# Changes to a nanobody against a Legionellaceae thioesterase

Target, a thioesterase from Legionellaceae: MNLISDHQHNIRVYAEDVDYMGIVYHANYLCYLERARTELLRQNNLILSEFEKSDILFAIHELTINYVFPARLDDQLTIKTEIKEFRACSFLFNQEISNQHKQLICRASVQVVCVGSNLKPKRLPNIMRNE

Starting nanobody, numbered sequentially like the target: QVQLQESGGGLVQPGGSLRLSCAASGDVVRILIAGWYRQAPGHQRELVAVKGPGLATYYTESVKGRFTISRDNARKMVYLQMNSLKPEDTAVYYCNANILSATPSRAVLKWYWGQGTQVTVSS

Predicted structure:
Amino acid sequence: MNLISDHQHNIRVYAEDVDYMGIVYHANYLCYLERARTELLRQNNLILSEFEKSDILFAIHELTINYVFPARLDDQLTIKTEIKEFRACSFLFNQEISNQHKQLICRASVQVVCVGSNLKPKRLPNIMRNE
Amino acid sequence: QVQLQESGGGLVQPGGSLRLSCAASGDVVRILIAGWYRQAPGHQRELVAVKGPGLATYYTESVKGRFTISRDNARKMVYLQMNSLKPEDTAVYYCNANILSATPSRAVLKWYWGQGTQVTVSS
Repeated sequence: MNLISDHQHNIRVYAEDVDYMGIVYHANYLCYLERARTELLRQNNLILSEFEKSDILFAIHELTINYVFPARLDDQLTIKTEIKEFRACSFLFNQEISNQHKQLICRASVQVVCVGSNLKPKRLPNIMRNE
Repeated sequence: QVQLQESGGGLVQPGGSLRLSCAASGDVVRILIAGWYRQAPGHQRELVAVKGPGLATYYTESVKGRFTISRDNARKMVYLQMNSLKPEDTAVYYCNANILSATPSRAVLKWYWGQGTQVTVSS
């Protein structure tokens, strides 16, 4: 079974996302990125709430965001998400956010580990392994 | 740069209580996952408790009902309340947390370890 390894997610910046100057709070980019990763997984029928029932959690081991240009109130953002590599218990997302003018807003790298509720690593579910 | 520093360890008699604190300093935005590990002499470090996003809180079996993990993101603190302490709880306790830090140009979410605090339970 071949996983779909890339996805495009579109969002609009609302007033709740910005400071007094109309600039998106840096921490809110994590929410945008998380929604996009969740939708890529959903597109592959990988539903986080269903995995949770089986004590399968996807924890962020490390996430790095490099900010290039600010997102502002009423911007239309495009979040491109790609799965770059799989390992026995982990995988890597690369993500980019751009605005309606094709300006790069930020780039992110997100290393995810499959764990149980005790934080011990587990092998990735069979559907995610290329078998 | 983010640092974690534990405090609140010490010597206590069996049946006593201690509250461990772990302070996060540096450019900390928030603590996402908070955990406590312990290591007794001659043993491997073991997970004691971890509290993550949502309602999921984990405790190792030997401490369930006696220990309580909590966090305060406004104060950048993680706590471990330890009640009904036993000699087998003697160990160095380490704070381990998944912390979001940020500068104007970069944000990083990763795991950090504290330096440890000694807890000794003996009569």

All structures and shifts in binding described here were computed, not measured.

## Valine 29 to isoleucine, serine 105 to asparagine, arginine 106 to tyrosine

In CDR3, Ser105 shared a backbone hydrogen bond with target Tyr67, and Arg106 rested on target Thr64. CDR1's Val29 grazed target Ala27. Relative to the starting design, the first incumbent, this variant was predicted to disfavor complex formation. Asn105 kept the bond, Tyr106 added packing on target Asn66, and Ile29 made no steady contact. These contacts did not explain the decline.

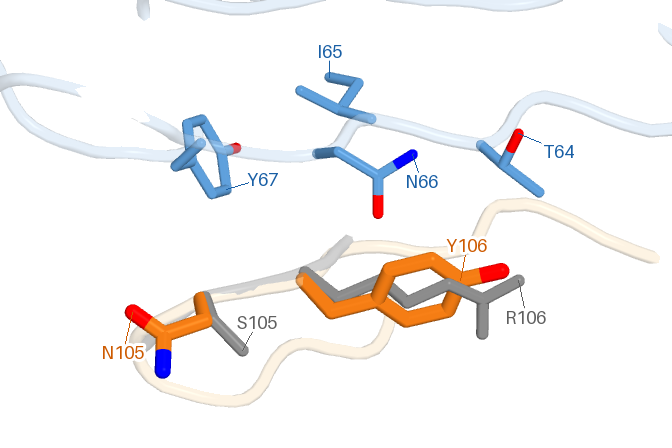
Positions 105 and 106 by target Thr64 to Tyr67, with old side chains gray, new ones orange and target residues blue. Here and below, any dashes link polar atoms that lie close in one sampled model; a bond that most other predictions lack is treated as absent in the text.

## Asparagine 98 to threonine, leucine 109 to asparagine

CDR3's Asn98 brushed target Ile60 and His61. Leu109 packed on target Ile60 and Leu63, bonding backbone to backbone with the latter. The takeaway: predicted binding deteriorated sharply. No reliable pose emerged, perhaps because a short, polar asparagine covered that hydrophobic patch poorly.

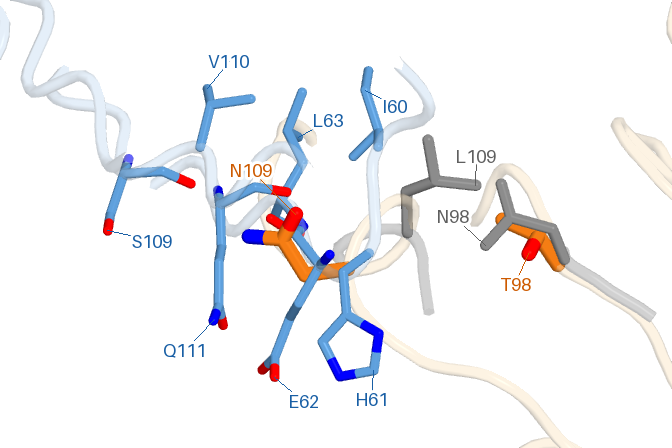
Asn109 and Thr98, overlaid on the earlier pose, near target Ile60 to Leu63.

## Alanine 56 to arginine, leucine 109 to glutamate

CDR2's Ala56 had no steady contact, while Leu109 lay on target Ile60 and Leu63. The pair likely favored complex formation and became the incumbent. Glu109 kept the backbone bond and the Ile60 packing, and Arg56 found no steady partner. Binder Trp111 gained a hydrogen bond to the target's Ile60 backbone, which may have helped.

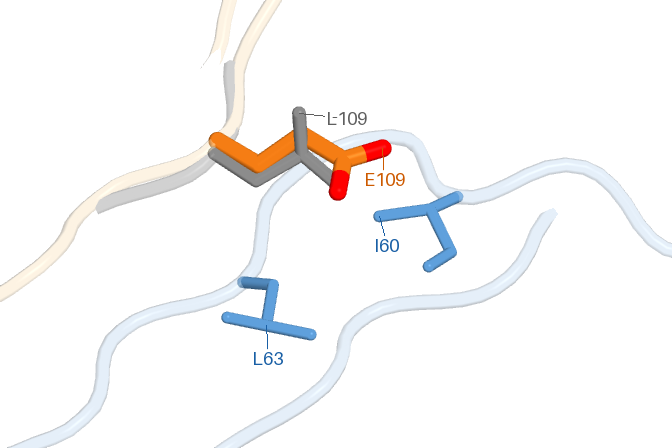
Leucine 109 to glutamate, beside target Ile60 and Leu63.

## Tyrosine 58 to phenylalanine, glutamate 109 to arginine

CDR2's Tyr58 leaned on target loop residues Ser117 and Asn118, and Glu109 on target Ile60. Against the incumbent, the modelled variant strongly disfavored complex formation. Phe58 lost Ser117, while Arg109 packed on target Ile60 and Leu63. The missing hydroxyl or the reversed charge could have been responsible.

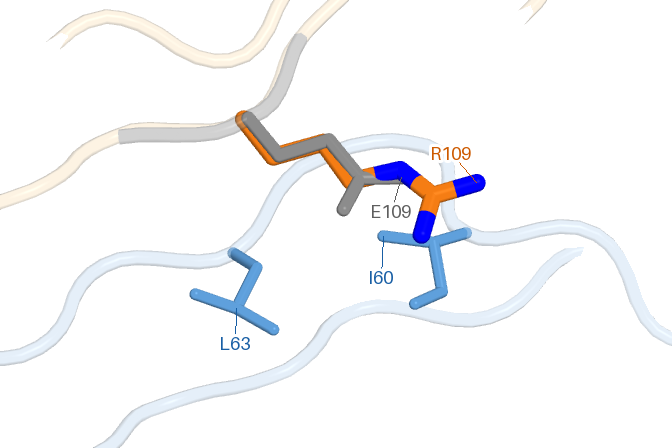
Glutamate 109 to arginine, beside target Ile60 and Leu63.

## Valine 108 to proline, tryptophan 111 to arginine

In CDR3, Val108 skimmed target Glu62 to Thr64, and Trp111 packed on target His61 and bonded to the Ile60 backbone. Here, predicted binding fell steeply, with no dependable pose. Proline may have distorted the backbone pairing, or arginine may have been a poor substitute for the broad ring.

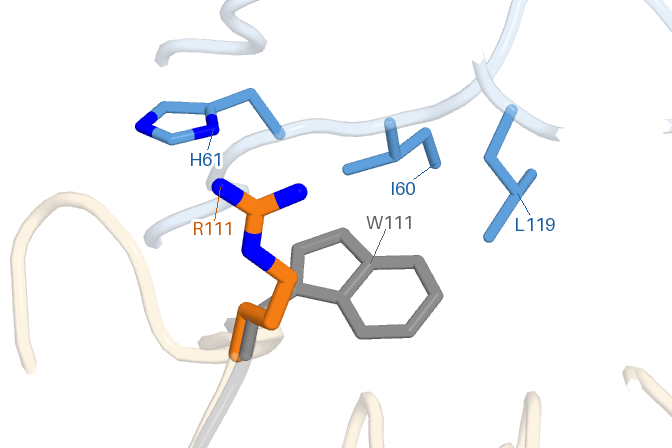
Tryptophan 111 to arginine, near target Ile60, His61 and Leu119.

## Valine 50 to serine, proline 104 to alanine, serine 105 to threonine

CDR2's Val50 packed on target Leu119, CDR3's Pro104 grazed target His26 and Tyr67, and Ser105 paired with the Tyr67 backbone. These changes likely left complex formation about the same, and the incumbent stayed. All those contacts survived, suggesting tolerance for small side chains. Additions, including a Ser50 hydrogen bond to the target's Ser117 backbone, brought no clear benefit.

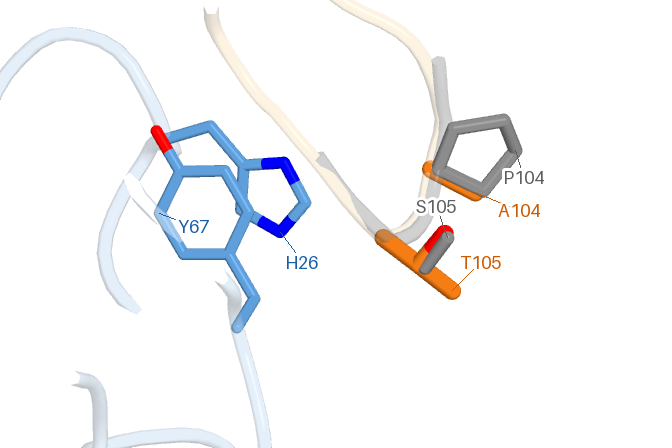
Thr105 and Ala104 near target His26 and Tyr67.

## Tyrosine 58 to serine, tryptophan 111 to threonine

Tyr58 covered target Ser117 and Asn118, and Trp111 engaged target Ile60 and His61. Compared with the incumbent, this variant was predicted to weaken the complex greatly. Ser58 lost steady contact, Thr111 scarcely reached His61, and binder framework residue Leu47 left Asn118. The small side chains probably could not fill the space of two aromatic rings.

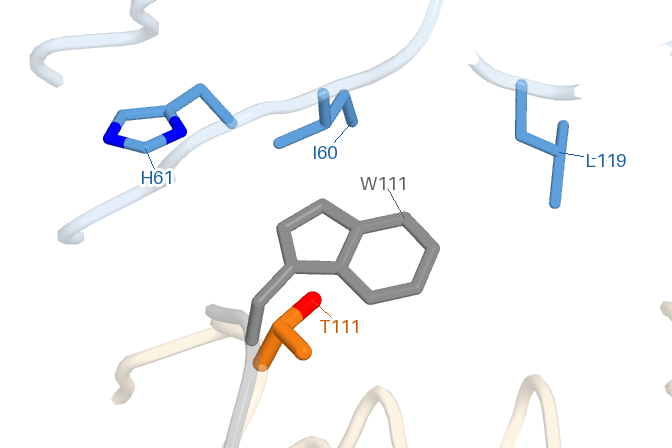
Tryptophan 111 to threonine, near target Ile60, His61 and Leu119.

## Asparagine 98 to valine, leucine 100 to arginine

Asn98 lightly touched target Ile60, and CDR3's Leu100 packed on target helix residue Leu30. The result: computed binding deteriorated markedly. The nanobody adopted a different pose, with Val98 on target Cys89 and Pro121. Arg100 hydrogen-bonded to target Ser90 and Gln111 but sat near the like-charged Arg87. Losing a hydrophobic partner for Leu30 may have unsettled the original pose.

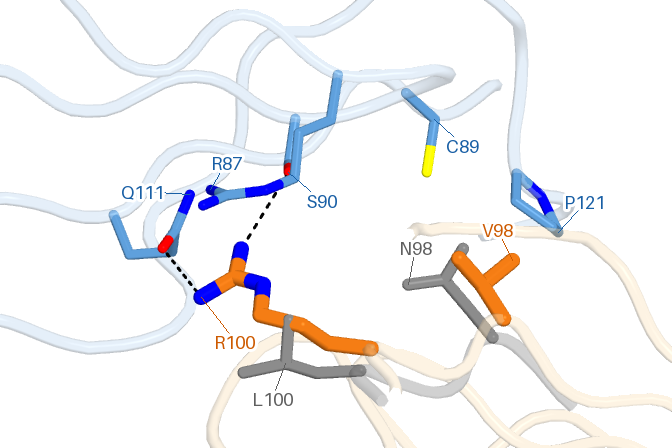
Arg100 and Val98 by target Arg87, Cys89, Ser90, Gln111 and Pro121, with the old binder overlaid on the new pose.

## Arginine 106 to glutamine, glutamate 109 to isoleucine

Arg106 now only brushed target Thr64 to Tyr67, while Glu109 met target Ile60 and the Leu63 backbone. Together the changes likely favored complex formation and were carried forward. Gln106 packed on target Thr64 and hydrogen-bonded to Asn66, and Ile109 restored packing on Leu63. Binder Arg56 formed salt bridges with target Glu52 and Asp55. These gains plausibly outweighed losses that included the Trp111 bond to target Ile60.

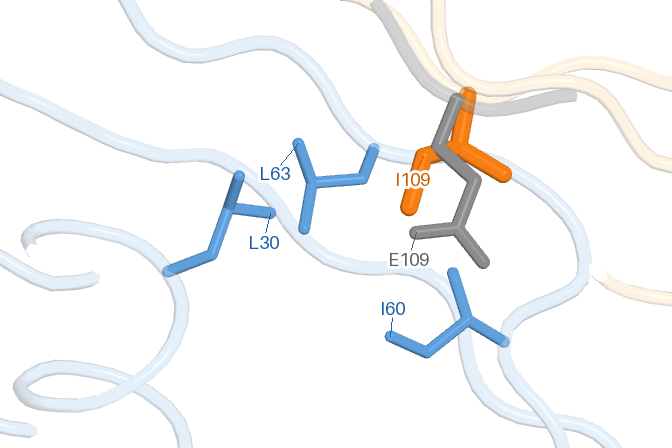
Glutamate 109 to isoleucine, among target Leu30, Ile60 and Leu63.

## Serine 105 to aspartate, isoleucine 109 to tyrosine

Ser105 paired with the target's Tyr67 backbone, and Ile109 nestled against target Ile60 and Leu63. Relative to the incumbent, the variant appeared in modelling to disfavor complex formation heavily. No pose was convincing. Tyrosine may have been too bulky, or the added charge unwelcome.

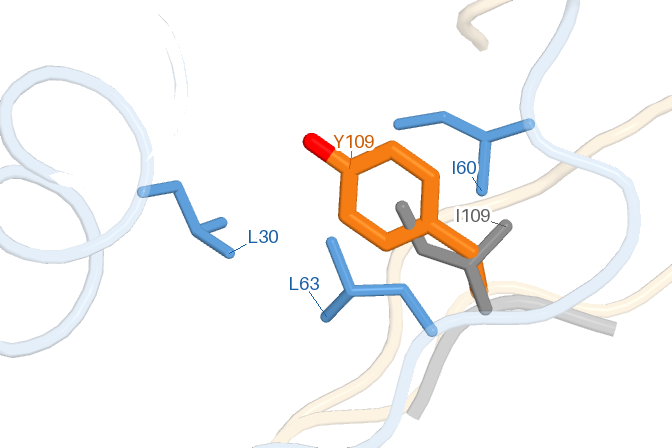
Isoleucine 109 to tyrosine, near target Leu30, Ile60 and Leu63.

## Arginine 56 to threonine, leucine 100 to phenylalanine, proline 104 to lysine

Arg56 engaged target Glu52, Asp55, Leu57 and Ser117. Leu100 rested on target Leu30, and Pro104 skimmed target His26 and Tyr67. On balance, predicted binding deteriorated. Thr56 only grazed Ser117, Phe100 added target Ala27, and Lys104 stayed peripheral. The lost salt bridges probably cost more than new contacts returned.

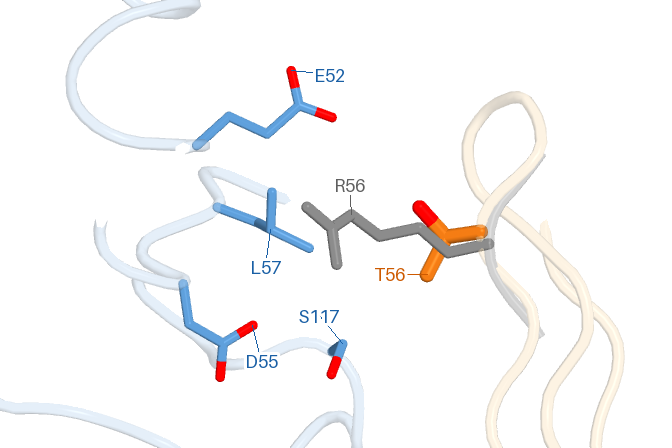
Arginine 56 to threonine, near target Glu52, Asp55, Leu57 and Ser117.

## Tyrosine 58 to glycine, leucine 100 to histidine, valine 108 to alanine

Tyr58 packed on target Asn118 and Leu100 on target Leu30, while Val108 brushed target Leu63 and Thr64. The trio likely disfavored complex formation by a wide margin. His100 and Ala108 kept those contacts, but Gly58 held none, and binder Arg56 lost its bridge to target Asp55. Removing the ring may have loosened CDR2.

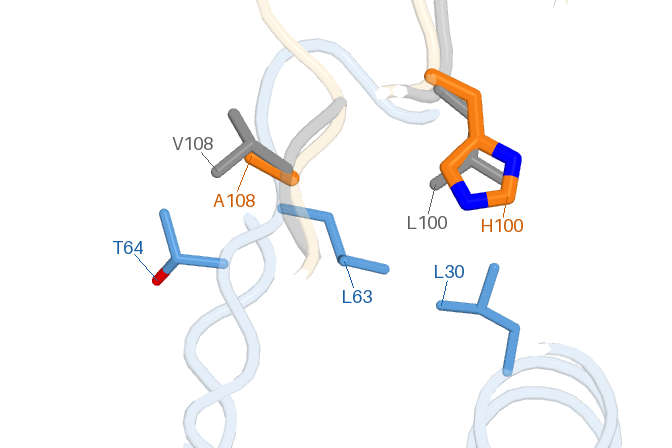
His100 and Ala108 near target Leu30, Leu63 and Thr64.

## Arginine 56 to alanine, isoleucine 109 to leucine

Arg56 bridged to target Glu52 and Asp55, and Ile109 sat on target Ile60 and Leu63. Set against the incumbent, these reversions were predicted to disfavor complex formation. Leu109 kept the same contacts, Ala56 made no steady ones, and binder Trp111 lost a hydrogen bond to target His61. Arginine's absence seemed the likelier cause.

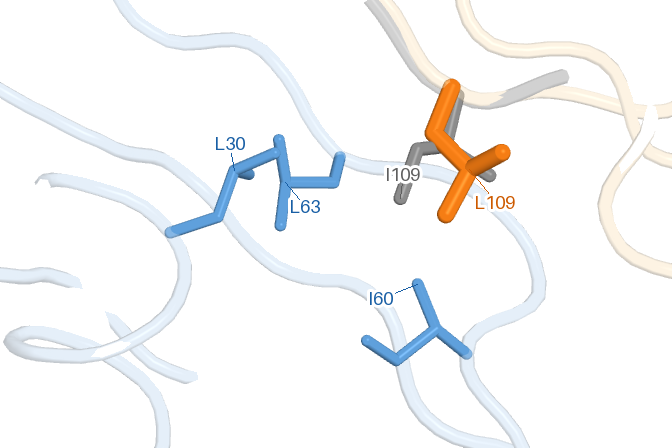
Isoleucine 109 to leucine, among target Leu30, Ile60 and Leu63.

## Valine 28 to asparagine, valine 29 to isoleucine, glycine 52 to tryptophan

Neither the two CDR1 valines nor CDR2's Gly52 touched the target steadily. The takeaway: predicted binding improved, and the variant became the incumbent. Trp52 packed on target Leu57, Ala59, Val115, Ser117 and Leu119, and hydrogen-bonded to the Ser117 backbone. Asn28 and Ile29 stayed out of contact, so filling this largely hydrophobic patch was the probable, though not isolated, cause.

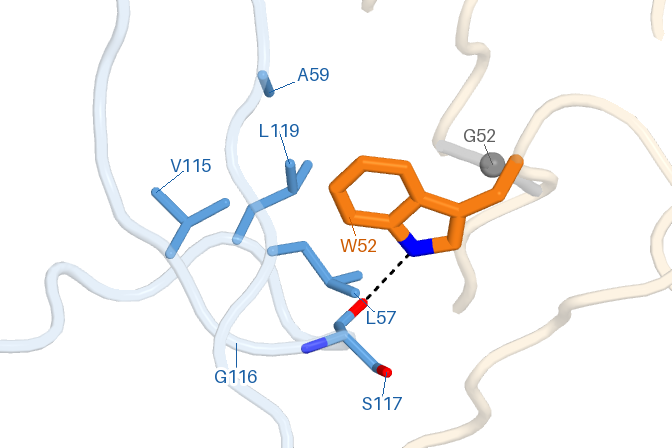
Glycine 52 to tryptophan, among target Leu57, Ala59 and Val115 to Leu119.

## Valine 50 to threonine, tryptophan 52 to tyrosine, leucine 100 to proline

Val50 touched target Leu119, Trp52 filled the adjoining patch, and Leu100 met target Leu30. These changes likely disfavored complex formation severely. No trustworthy pose remained. Proline may have bent CDR3, or the two CDR2 replacements may have fitted poorly.

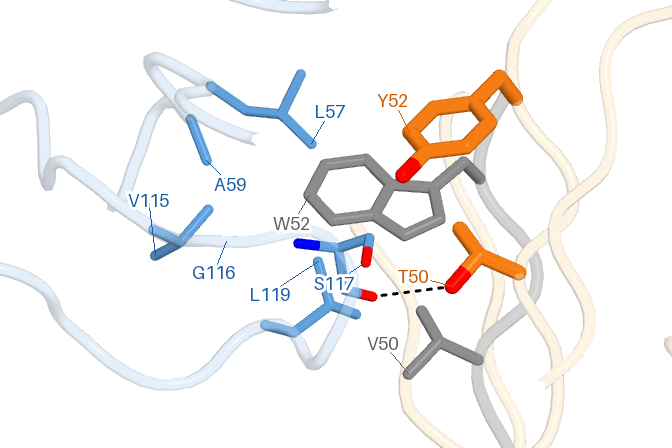
Tyr52 and Thr50 near target Leu57, Ala59, Val115 and Leu119.

## Glutamine 106 to asparagine, alanine 107 to threonine

Gln106 engaged target Thr64 and Asn66. Ala107 packed on target Ile65 and Tyr67 and paired with the Ile65 backbone. Relative to the incumbent, predicted complex formation was essentially unaffected, so neither change was kept. The shorter Asn106 made only glancing contacts, while Thr107 added a hydrogen bond to Tyr67, perhaps compensating.

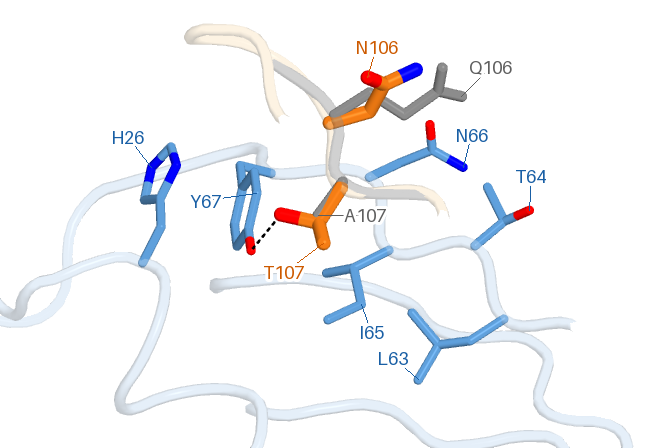
Thr107 and Asn106 along target Leu63 to Tyr67.

## The final design

The best design carried Asn28, Ile29, Trp52, Arg56, Gln106 and Ile109. It had a confidently modelled interface and was predicted to bind far better than the start.

Final sequence: QVQLQESGGGLVQPGGSLRLSCAASGDNIRILIAGWYRQAPGHQRELVAVKWPGLRTYYTESVKGRFTISRDNARKMVYLQMNSLKPEDTAVYYCNANILSATPSQAVIKWYWGQGTQVTVSS

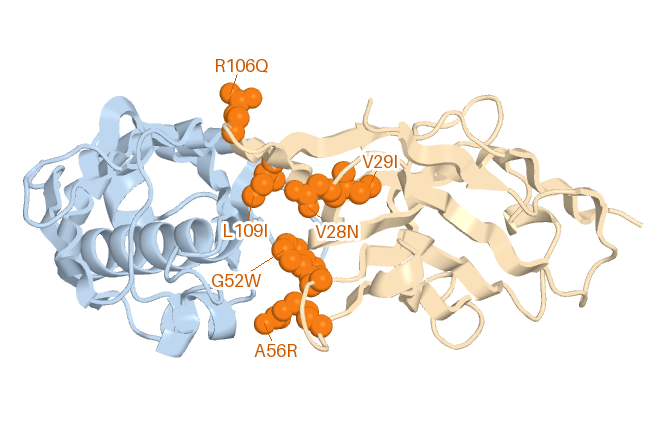
The final complex, with the target pale blue, the binder pale orange and changed side chains as orange spheres.

## What the predictions favored

The predictions favored a CDR3 paired along the target's strand, with binder positions 105, 107 and 109 bonding to the backbone of target Tyr67, Ile65 and Leu63. Small side chains suited 105 and 107, and glutamine at 106 reached target Asn66. Isoleucine at 109 covered target Ile60 and Leu63, although glutamate was also tolerated. Leu100 met target Leu30, and Trp111 lay on target His61 and Leu119.

In CDR2, they favored tryptophan at 52 on the hydrophobic patch, arginine at 56 beside the acidic target Glu52, and tyrosine at 58 on target Ser117 and Asn118, supported by binder Leu47 and Val50.

Since changes always came in groups, the cautions applied to combinations. Predicted binding fell in variants that replaced Tyr58, Leu100 or Trp111, removed Arg56, put proline at 108, or placed asparagine, arginine or tyrosine at 109.